User: How does a nanobody grip a helical surface where greasy leucine, methionine and isoleucine side chains lie among charged ones? It has to cover the nonpolar patches without stranding a charge away from water. The target is a DUF3349 domain-containing protein from Actinomycetota.

Target sequence: MSTHPDFQRSDDEIVTHLSHWLMGQIGNDELRKRVEGIGTDDLAPGQRAAVAELMVDLQNALPGERGDLERVVRETIEALAYGD

Starting nanobody: DVQLVESGGGSVQAGGSLRLSCAASGKITRVLLFGWFRQAPGKEREGVAAGMLRTDFTYYADSVKGRFTVSLDNAENTVYLQMNSLKPEDTALYYCAAVDILDGYGLDPSNFDYWGQGTQVTVSS

Structure prediction before any mutation:
Amino acid sequence: MSTHPDFQRSDDEIVTHLSHWLMGQIGNDELRKRVEGIGTDDLAPGQRAAVAELMVDLQNALPGERGDLERVVRETIEALAYGD
Amino acid sequence: DVQLVESGGGSVQAGGSLRLSCAASGKITRVLLFGWFRQAPGKEREGVAAGMLRTDFTYYADSVKGRFTVSLDNAENTVYLQMNSLKPEDTALYYCAAVDILDGYGLDPSNFDYWGQGTQVTVSS
Repeated sequence: MSTHPDFQRSDDEIVTHLSHWLMGQIGNDELRKRVEGIGTDDLAPGQRAAVAELMVDLQNALPGERGDLERVVRETIEALAYGD
Repeated sequence: DVQLVESGGGSVQAGGSLRLSCAASGKITRVLLFGWFRQAPGKEREGVAAGMLRTDFTYYADSVKGRFTVSLDNAENTVYLQMNSLKPEDTALYYCAAVDILDGYGLDPSNFDYWGQGTQVTVSS
């Protein structure tokens, strides 16, 4: 049976890109673009709120604010992994 | 707690390939970051590659990029390291490690909480 791309949940797909950001492989603008392309319609209300807050933080971040963003990104991963 | 057991090490000639396995057991969370590390005699332990269960995330140190591939089998809680085009400088004791993403991340050994005992890889010229 063929692998179904839509079977990967939006939460797992977003976590993949958050992990790439954490490891320095993509920057703030690229992360925002990828998450916006996935969308949050399939997420639970709390998960959508966490992602929405992260997107604002990414857009407003100044150079040198990566440390602050790292904590928010890790907390967003937790919300996506365990939230409803 | 998480227990990690490496296997698949051995001796190979330069240009050869080996596949390492890391079987994880115990309390496996959805946010566990796995890392492969190595330590050659007289050198500090260094990060080689990383991956996360249930996602497509992988990451590689520059020295192995294009030659090594991480893959994960979520059903078996097993992480693999396929090592191709091996060089004598890849000779080292290879470790599997893990950490909850909220506690640490990256390729710094000090950020990882759980460690295997290591498996030796020896590449002869």

Reply: The starting design meets that surface with all three CDR loops. Numbering runs sequentially along each chain and follows no antibody scheme. Every structure and binding effect here is a computer prediction, not a measurement. Each variant is compared with the template, meaning the best design so far, and only an improvement replaces it.

User: What happens with Arg54→Lys and Leu102→Phe? Arg54, in CDR2, grazes the target's Asp12, while Leu102, in CDR3, rests against its Arg74 and Glu78.

Reply: The variant is a poorer predicted binder. It has no reliable placement on the target, so new contacts cannot be read. Lysine keeps the positive charge, and a rigid phenyl ring may fit awkwardly between long charged side chains, but either swap could be responsible.

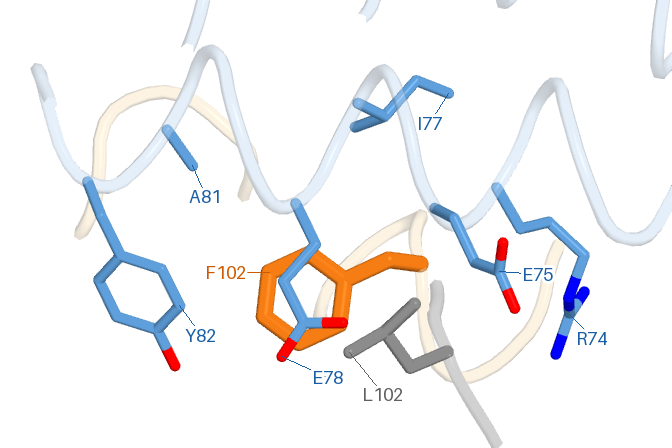
Leu102→Phe near the target's Arg74, Glu78 and Tyr82, with the old side chain in gray, the new one in orange and target residues in blue. Only one of the repeated predictions is pictured each time, with dashes for its possible hydrogen bonds; a bond that most other predictions lack is treated as absent in the text.

User: And Tyr59→Arg with Gly106→Trp? Tyr59, in CDR2, lies against the target's Met23 and Gln25, and Gly106, in CDR3, just brushes Met23.

Reply: This is a poorer predicted binder, with an uncertain binding mode. Arginine would put a charge where a ring covers methionine, and tryptophan needs far more room than glycine. Both are plausible costs.

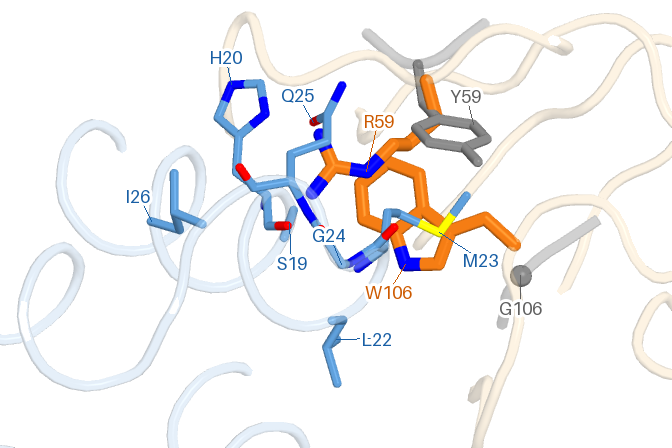
Tyr59→Arg and Gly106→Trp laid onto the template's pose, near the target's Leu22, Met23 and Gln25.

User: Suppose Gly106→Trp comes with Leu107→Phe instead. Both CDR3 residues only skim the target's Met23.

Reply: The pair makes a poorer predicted binder, and no dependable complex emerges. Since both variants carrying Trp106 lose ground, the loop may need something small or flexible there, although that swap never appears alone.

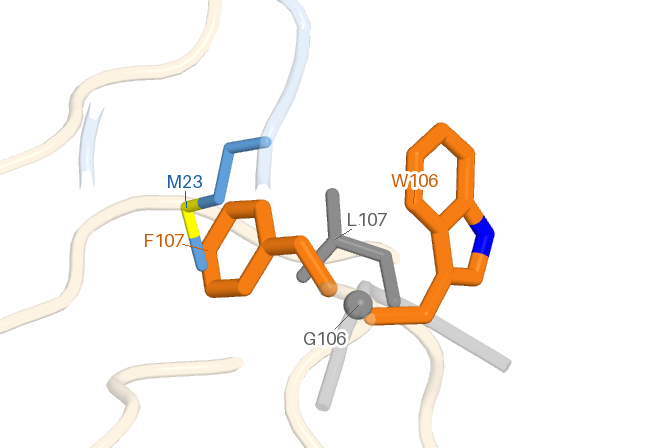
Gly106→Trp and Leu107→Phe beside the target's Met23.

User: What about Phe57→Tyr and Leu102→Asn? Phe57, in CDR2, sits across the target's Thr16, Ser19, His20 and Met23, and Leu102 leans on its Arg74 and Glu78.

Reply: The result is a poorer predicted binder whose position is unresolved. Both swaps add polar groups to packing surfaces. A buried hydroxyl or amide gives up its bonds to water, which may be costly here if no partner replaces them.

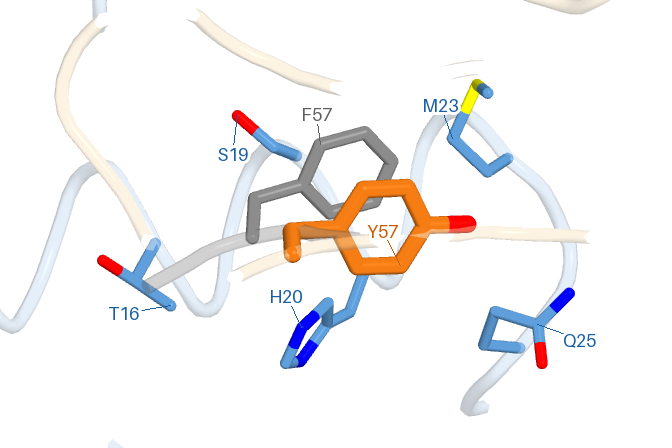
Phe57→Tyr among the target's Thr16, Ser19, His20 and Met23.

User: Take Thr58→Ser with Gly106→Pro. Thr58, in CDR2, has only glancing contact with the target's His20 and Gln25, as Gly106 does with Met23.

Reply: That gives a poorer predicted binder, without a trustworthy pose. Such faint contacts explain little. Proline restricts the backbone, so it might disturb a loop shape that glycine permits.

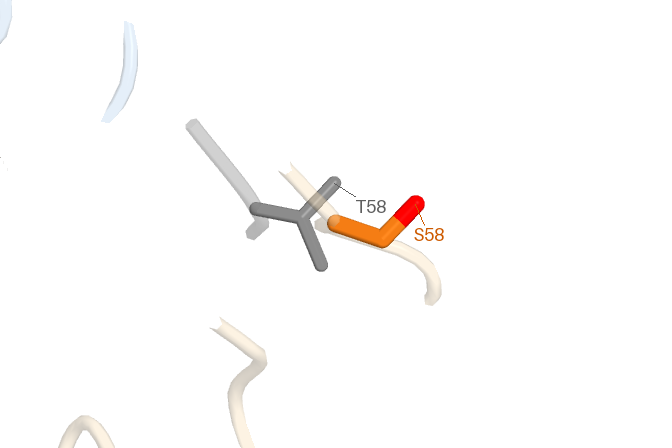
Thr58→Ser, with no target residue close enough to be drawn.

User: How do Val31→Gly and Phe57→Met fare? Val31, in CDR1, nestles against the target's Ile77 and Tyr82, and Phe57 covers the stretch from Thr16 to Met23.

Reply: They yield a poorer predicted binder that cannot be placed with confidence. Glycine removes a packing side chain, while methionine stays nonpolar but lacks the flat ring. Lost surface at either position could account for it.

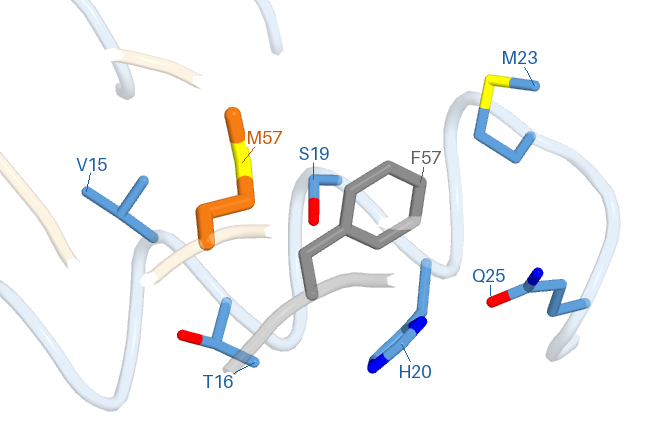
Phe57→Met near the target's Thr16, Ser19, His20 and Met23.

User: What of Arg54→Tyr with Leu102→Met? Arg54 is at the fringe of the target's Asp12, and Leu102 contacts its Arg74 and Glu78.

Reply: This variant is a better predicted binder and becomes the template. Met102 keeps those contacts, reaches the target's Glu75 and forms a backbone hydrogen bond with Arg74. Tyr54 only grazes the target's Gln8 and Asp12. Flexible, unbranched methionine may settle well along the carbon stems of those charged residues, though the gain belongs to the pair.

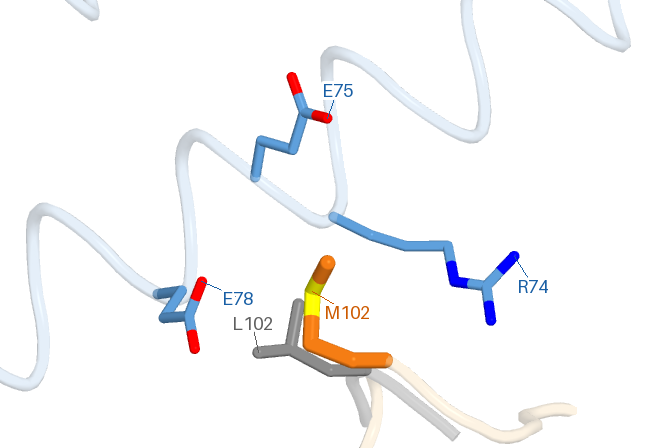
Leu102→Met beside the target's Arg74, Glu75 and Glu78.

User: With Tyr54 and Met102 in place, what do Phe57→Tyr and Asp103→Gly do? Phe57 packs around the target's Ser19 and His20, and Asp103, in CDR3, lightly touches its Arg74.

Reply: They make a far poorer predicted binder, with no settled orientation. Tyr57 now appears in two losing variants, which casts suspicion on its hydroxyl. Glycine could also loosen CDR3 and remove a weak attraction to the target's Arg74.

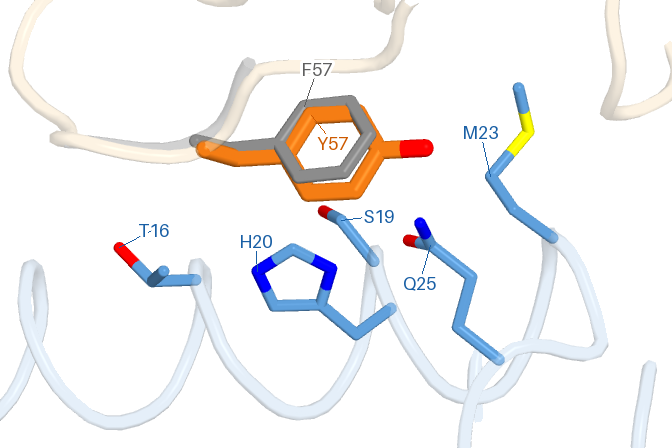
Phe57→Tyr laid onto the template's pose, near the target's Thr16, Ser19, His20 and Met23.

User: And Val31→Thr with Gly104→Ser? In this template Val31 rests on the target's Glu78 and Tyr82, while Gly104, in CDR3, brushes its Arg74.

Reply: It is about as good a predicted binder as the template, which stays. Thr31 packs against the target's Tyr82, and both it and the binder's Thr29 hydrogen-bond to that residue. Ser104 makes a backbone hydrogen bond with the target's Arg74. However, the binder's Met52, Met102 and Tyr105 lose their packing on the target's Val15, Glu78 and Leu22, respectively. The polar gains and packing losses seem to cancel.

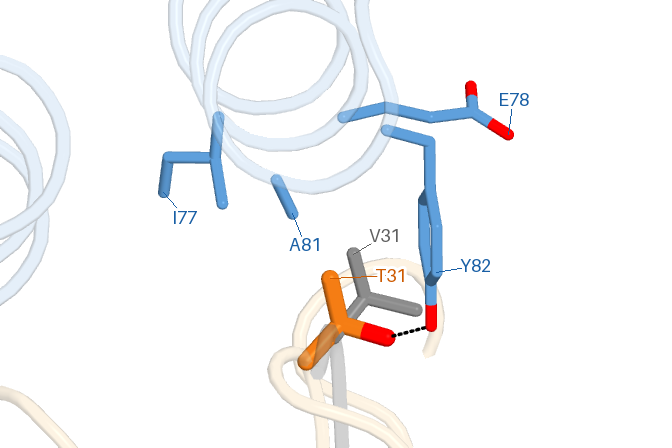
Val31→Thr near the target's Ile77, Glu78, Ala81 and Tyr82.

User: Consider Asp56→Tyr and Phe57→Gln. Asp56, in CDR2, has a backbone hydrogen bond with the target's Thr16, which neighboring Phe57 also touches, along with Ser19, His20 and Met23.

Reply: Here the variant is a poorer predicted binder, and its docking is unclear. Glutamine probably replaces the ring's broad nonpolar face badly. A backbone bond can survive a side-chain swap, but tyrosine's bulk might displace the loop.

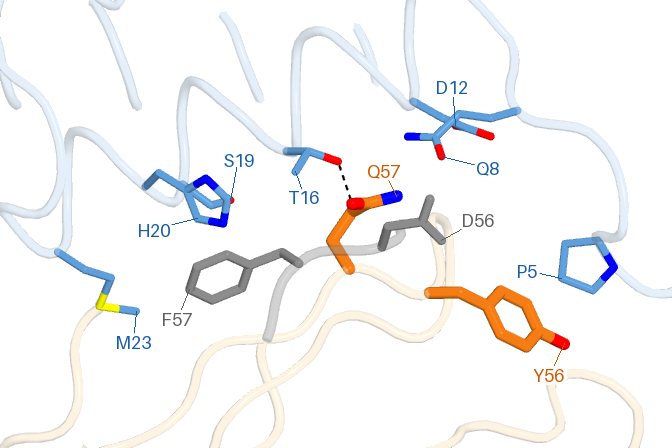
Asp56→Tyr and Phe57→Gln near the target's Asp12, Thr16, His20 and Met23.

User: What about Phe57→Lys and Tyr59→Gln? The two rings share the target's Met23, with Phe57 extending toward Thr16 and Tyr59 toward Gln25.

Reply: A far poorer predicted binder results, lacking any convincing pose. The likely problem is that both aromatic covers of that methionine give way to flexible chains with water-seeking tips.

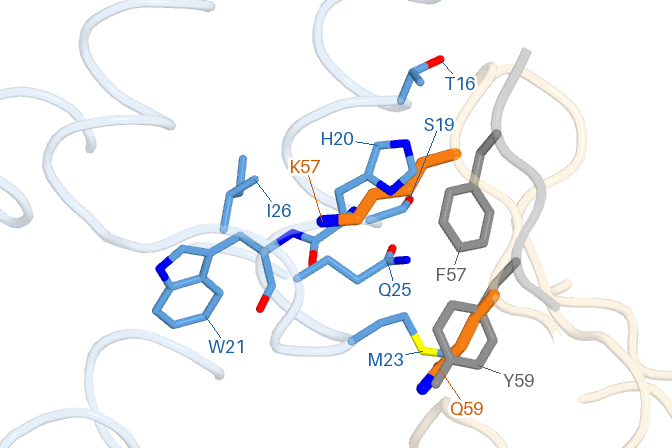
Phe57→Lys and Tyr59→Gln laid onto the template's pose, near the target's His20, Met23 and Gln25.

User: How about Arg30→Ile with Met102→Leu? Arg30, in CDR1, forms a salt bridge with the target's Asp12 but sits near its like-charged Arg9. Met102 lies along the target's Arg74, Glu75 and Glu78, with a backbone hydrogen bond to Arg74.

Reply: This one is a poorer predicted binder, with no firm geometry to inspect. Isoleucine would relieve the repulsion but forfeit the salt bridge, and leucine undoes part of the earlier improving pair. Their shares cannot be separated.

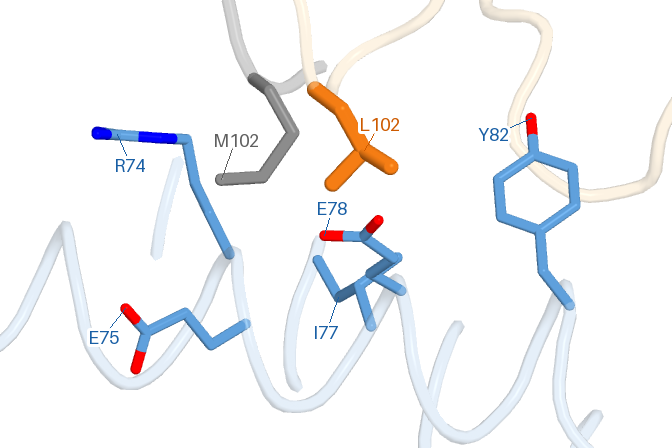
Met102→Leu near the target's Arg74, Glu75 and Glu78.

User: And Arg30→Trp with Tyr105→Glu? Arg30 pairs with the target's Asp12. Tyr105, in CDR3, contacts its Leu22, Glu70 and Arg74 and hydrogen-bonds to Glu70.

Reply: The variant is a far poorer predicted binder, and where it sits is doubtful. Tryptophan cannot form the salt bridge, and glutamate would bring negative charge next to the target's Glu70 and nonpolar Leu22. Either could weaken the interface.

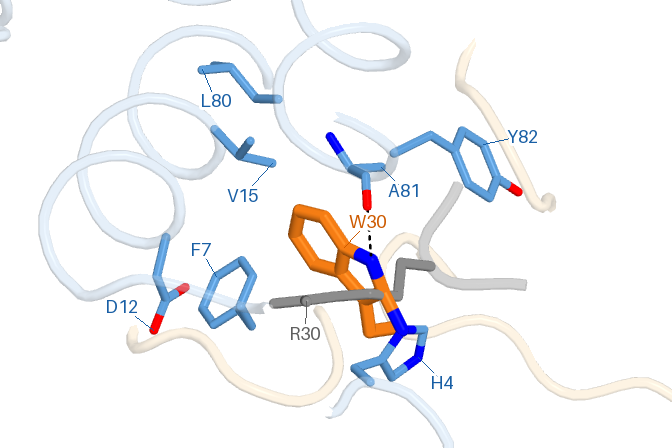
Arg30→Trp near the target's Phe7, Asp12, Ala81 and Tyr82.

User: What do Gly104→Ser and Tyr105→Phe do together? Gly104 skims the target's Arg74, while Tyr105 lies against Leu22, Glu70 and Arg74, with its hydrogen bond to Glu70.

Reply: They produce a far better predicted binder, which becomes the template. Phe105 packs against the target's Ser19, Leu22 and Met23, Ser104 has no lasting target contact, and the binder's Ile101 loses touch with Leu22. Without a hydroxyl tying it to Glu70, the ring appears free to settle on a more nonpolar patch. Ser104 brought no net gain alongside Thr31, which points toward phenylalanine, though serine may help shape the loop.

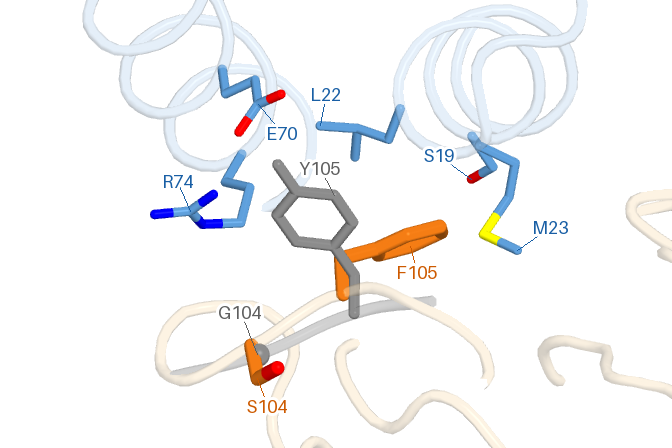
Gly104→Ser and Tyr105→Phe near the target's Ser19, Leu22, Met23, Glu70 and Arg74.

User: From that template, what about Met102→Leu and Phe105→Tyr? Met102 rests along the target's Arg74, Glu75 and Glu78, and Phe105 on its Ser19, Leu22 and Met23.

Reply: The outcome is a far poorer predicted binder with no reliable pose. Tyr54 and Ser104 remain, so they seem insufficient on their own. That supports the value of Met102, Phe105 or both.

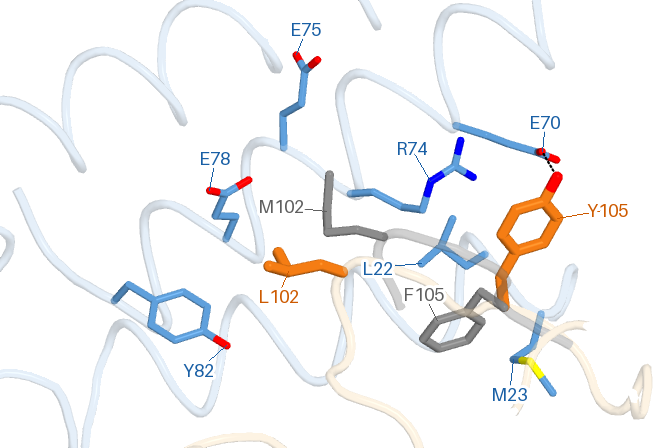
Met102→Leu and Phe105→Tyr near the target's Leu22, Met23, Arg74 and Glu78.

User: And Arg30→Asp with Val31→His? Arg30 bridges to the target's Asp12, lies near Arg9 and packs against Ala81. Val31 touches the target's Tyr82.

Reply: This is a far poorer predicted binder, and the nanobody shifts. Asp30 and His31 both pack against the target's Tyr82, which makes backbone hydrogen bonds with the binder's Asp30 and Leu53. His31 also contacts the target's Glu78 and hydrogen-bonds to its Asp84. Meanwhile the salt bridge disappears, and the binder's Asp56 and Phe57 lose hold of the target's Thr16. The new bonds apparently cannot repay those losses.

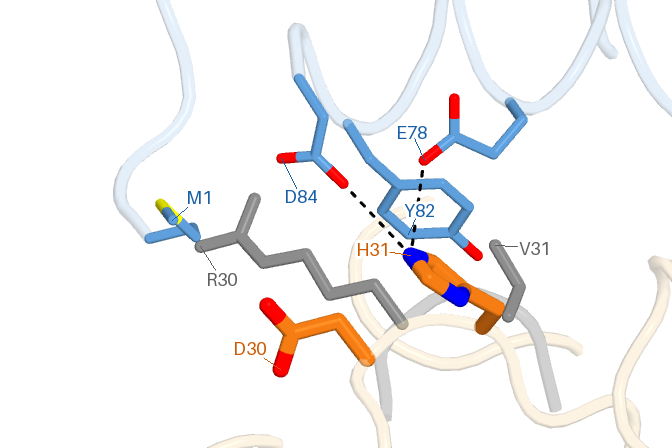
Arg30→Asp and Val31→His near the target's Glu78, Tyr82 and Asp84, with the template laid onto the variant's pose.

User: What happens with Tyr54→Trp and Ile101→Glu? Tyr54 grazes the target's Asp12. Ile101, in CDR3, packs against its Ile77 and has a backbone hydrogen bond with Arg74.

Reply: The swaps give a far poorer predicted binder that finds no dependable placement. Pressing a carboxylate against isoleucine is the likelier cost, although tryptophan's bulk may contribute.

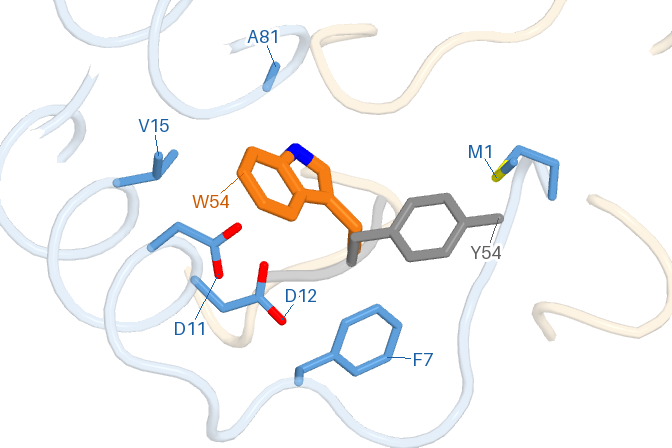
Tyr54→Trp near the target's Phe7, Asp11, Asp12 and Val15.

User: Which design comes out best overall?

Reply: The one carrying Arg54→Tyr, Leu102→Met, Gly104→Ser and Tyr105→Phe. It is a far better predicted binder than the starting design, though confidence in its modelled interface is only moderate.

Final sequence: DVQLVESGGGSVQAGGSLRLSCAASGKITRVLLFGWFRQAPGKEREGVAAGMLYTDFTYYADSVKGRFTVSLDNAENTVYLQMNSLKPEDTALYYCAAVDIMDSFGLDPSNFDYWGQGTQVTVSS

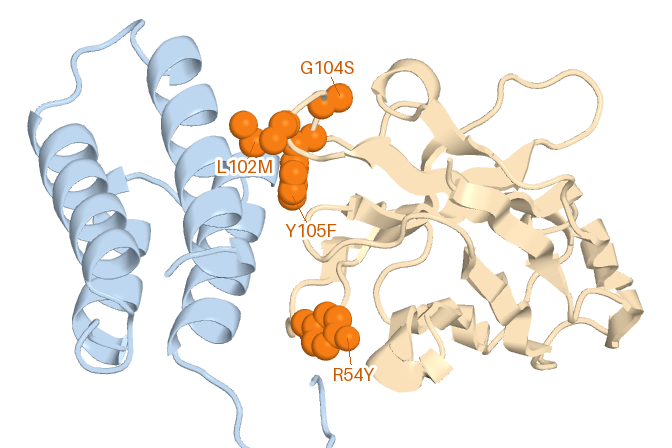
The whole final complex, with the target in pale blue, the binder in pale orange and side chains that differ from the start as orange spheres.

User: So what does this target want from a binder?

Reply: The predictions favor aromatic cover around the target's Met23: Phe57 spanning Thr16 to Met23, Tyr59 reaching Gln25, and Phe105 on Ser19, Leu22 and Met23. They favor flexible, nonpolar Met102 along the target's Arg74, Glu75 and Glu78, and nonpolar Ile101 against its Ile77. Arg30 supplies the positive partner for the target's Asp12. Around these, the binder's Val31 meets the target's Tyr82, Met52 and Thr55 cover its Val15, and Asp56 hydrogen-bonds to its Gln8 and Thr16.

Because every swap comes paired, individual preferences remain inferences. The predictions lean against charged or polar replacements at binder positions 57, 59, 101 and 105, against tryptophan or proline at 106, and against giving up Arg30. They favor keeping close nonpolar packing over trading it for extra hydrogen bonds.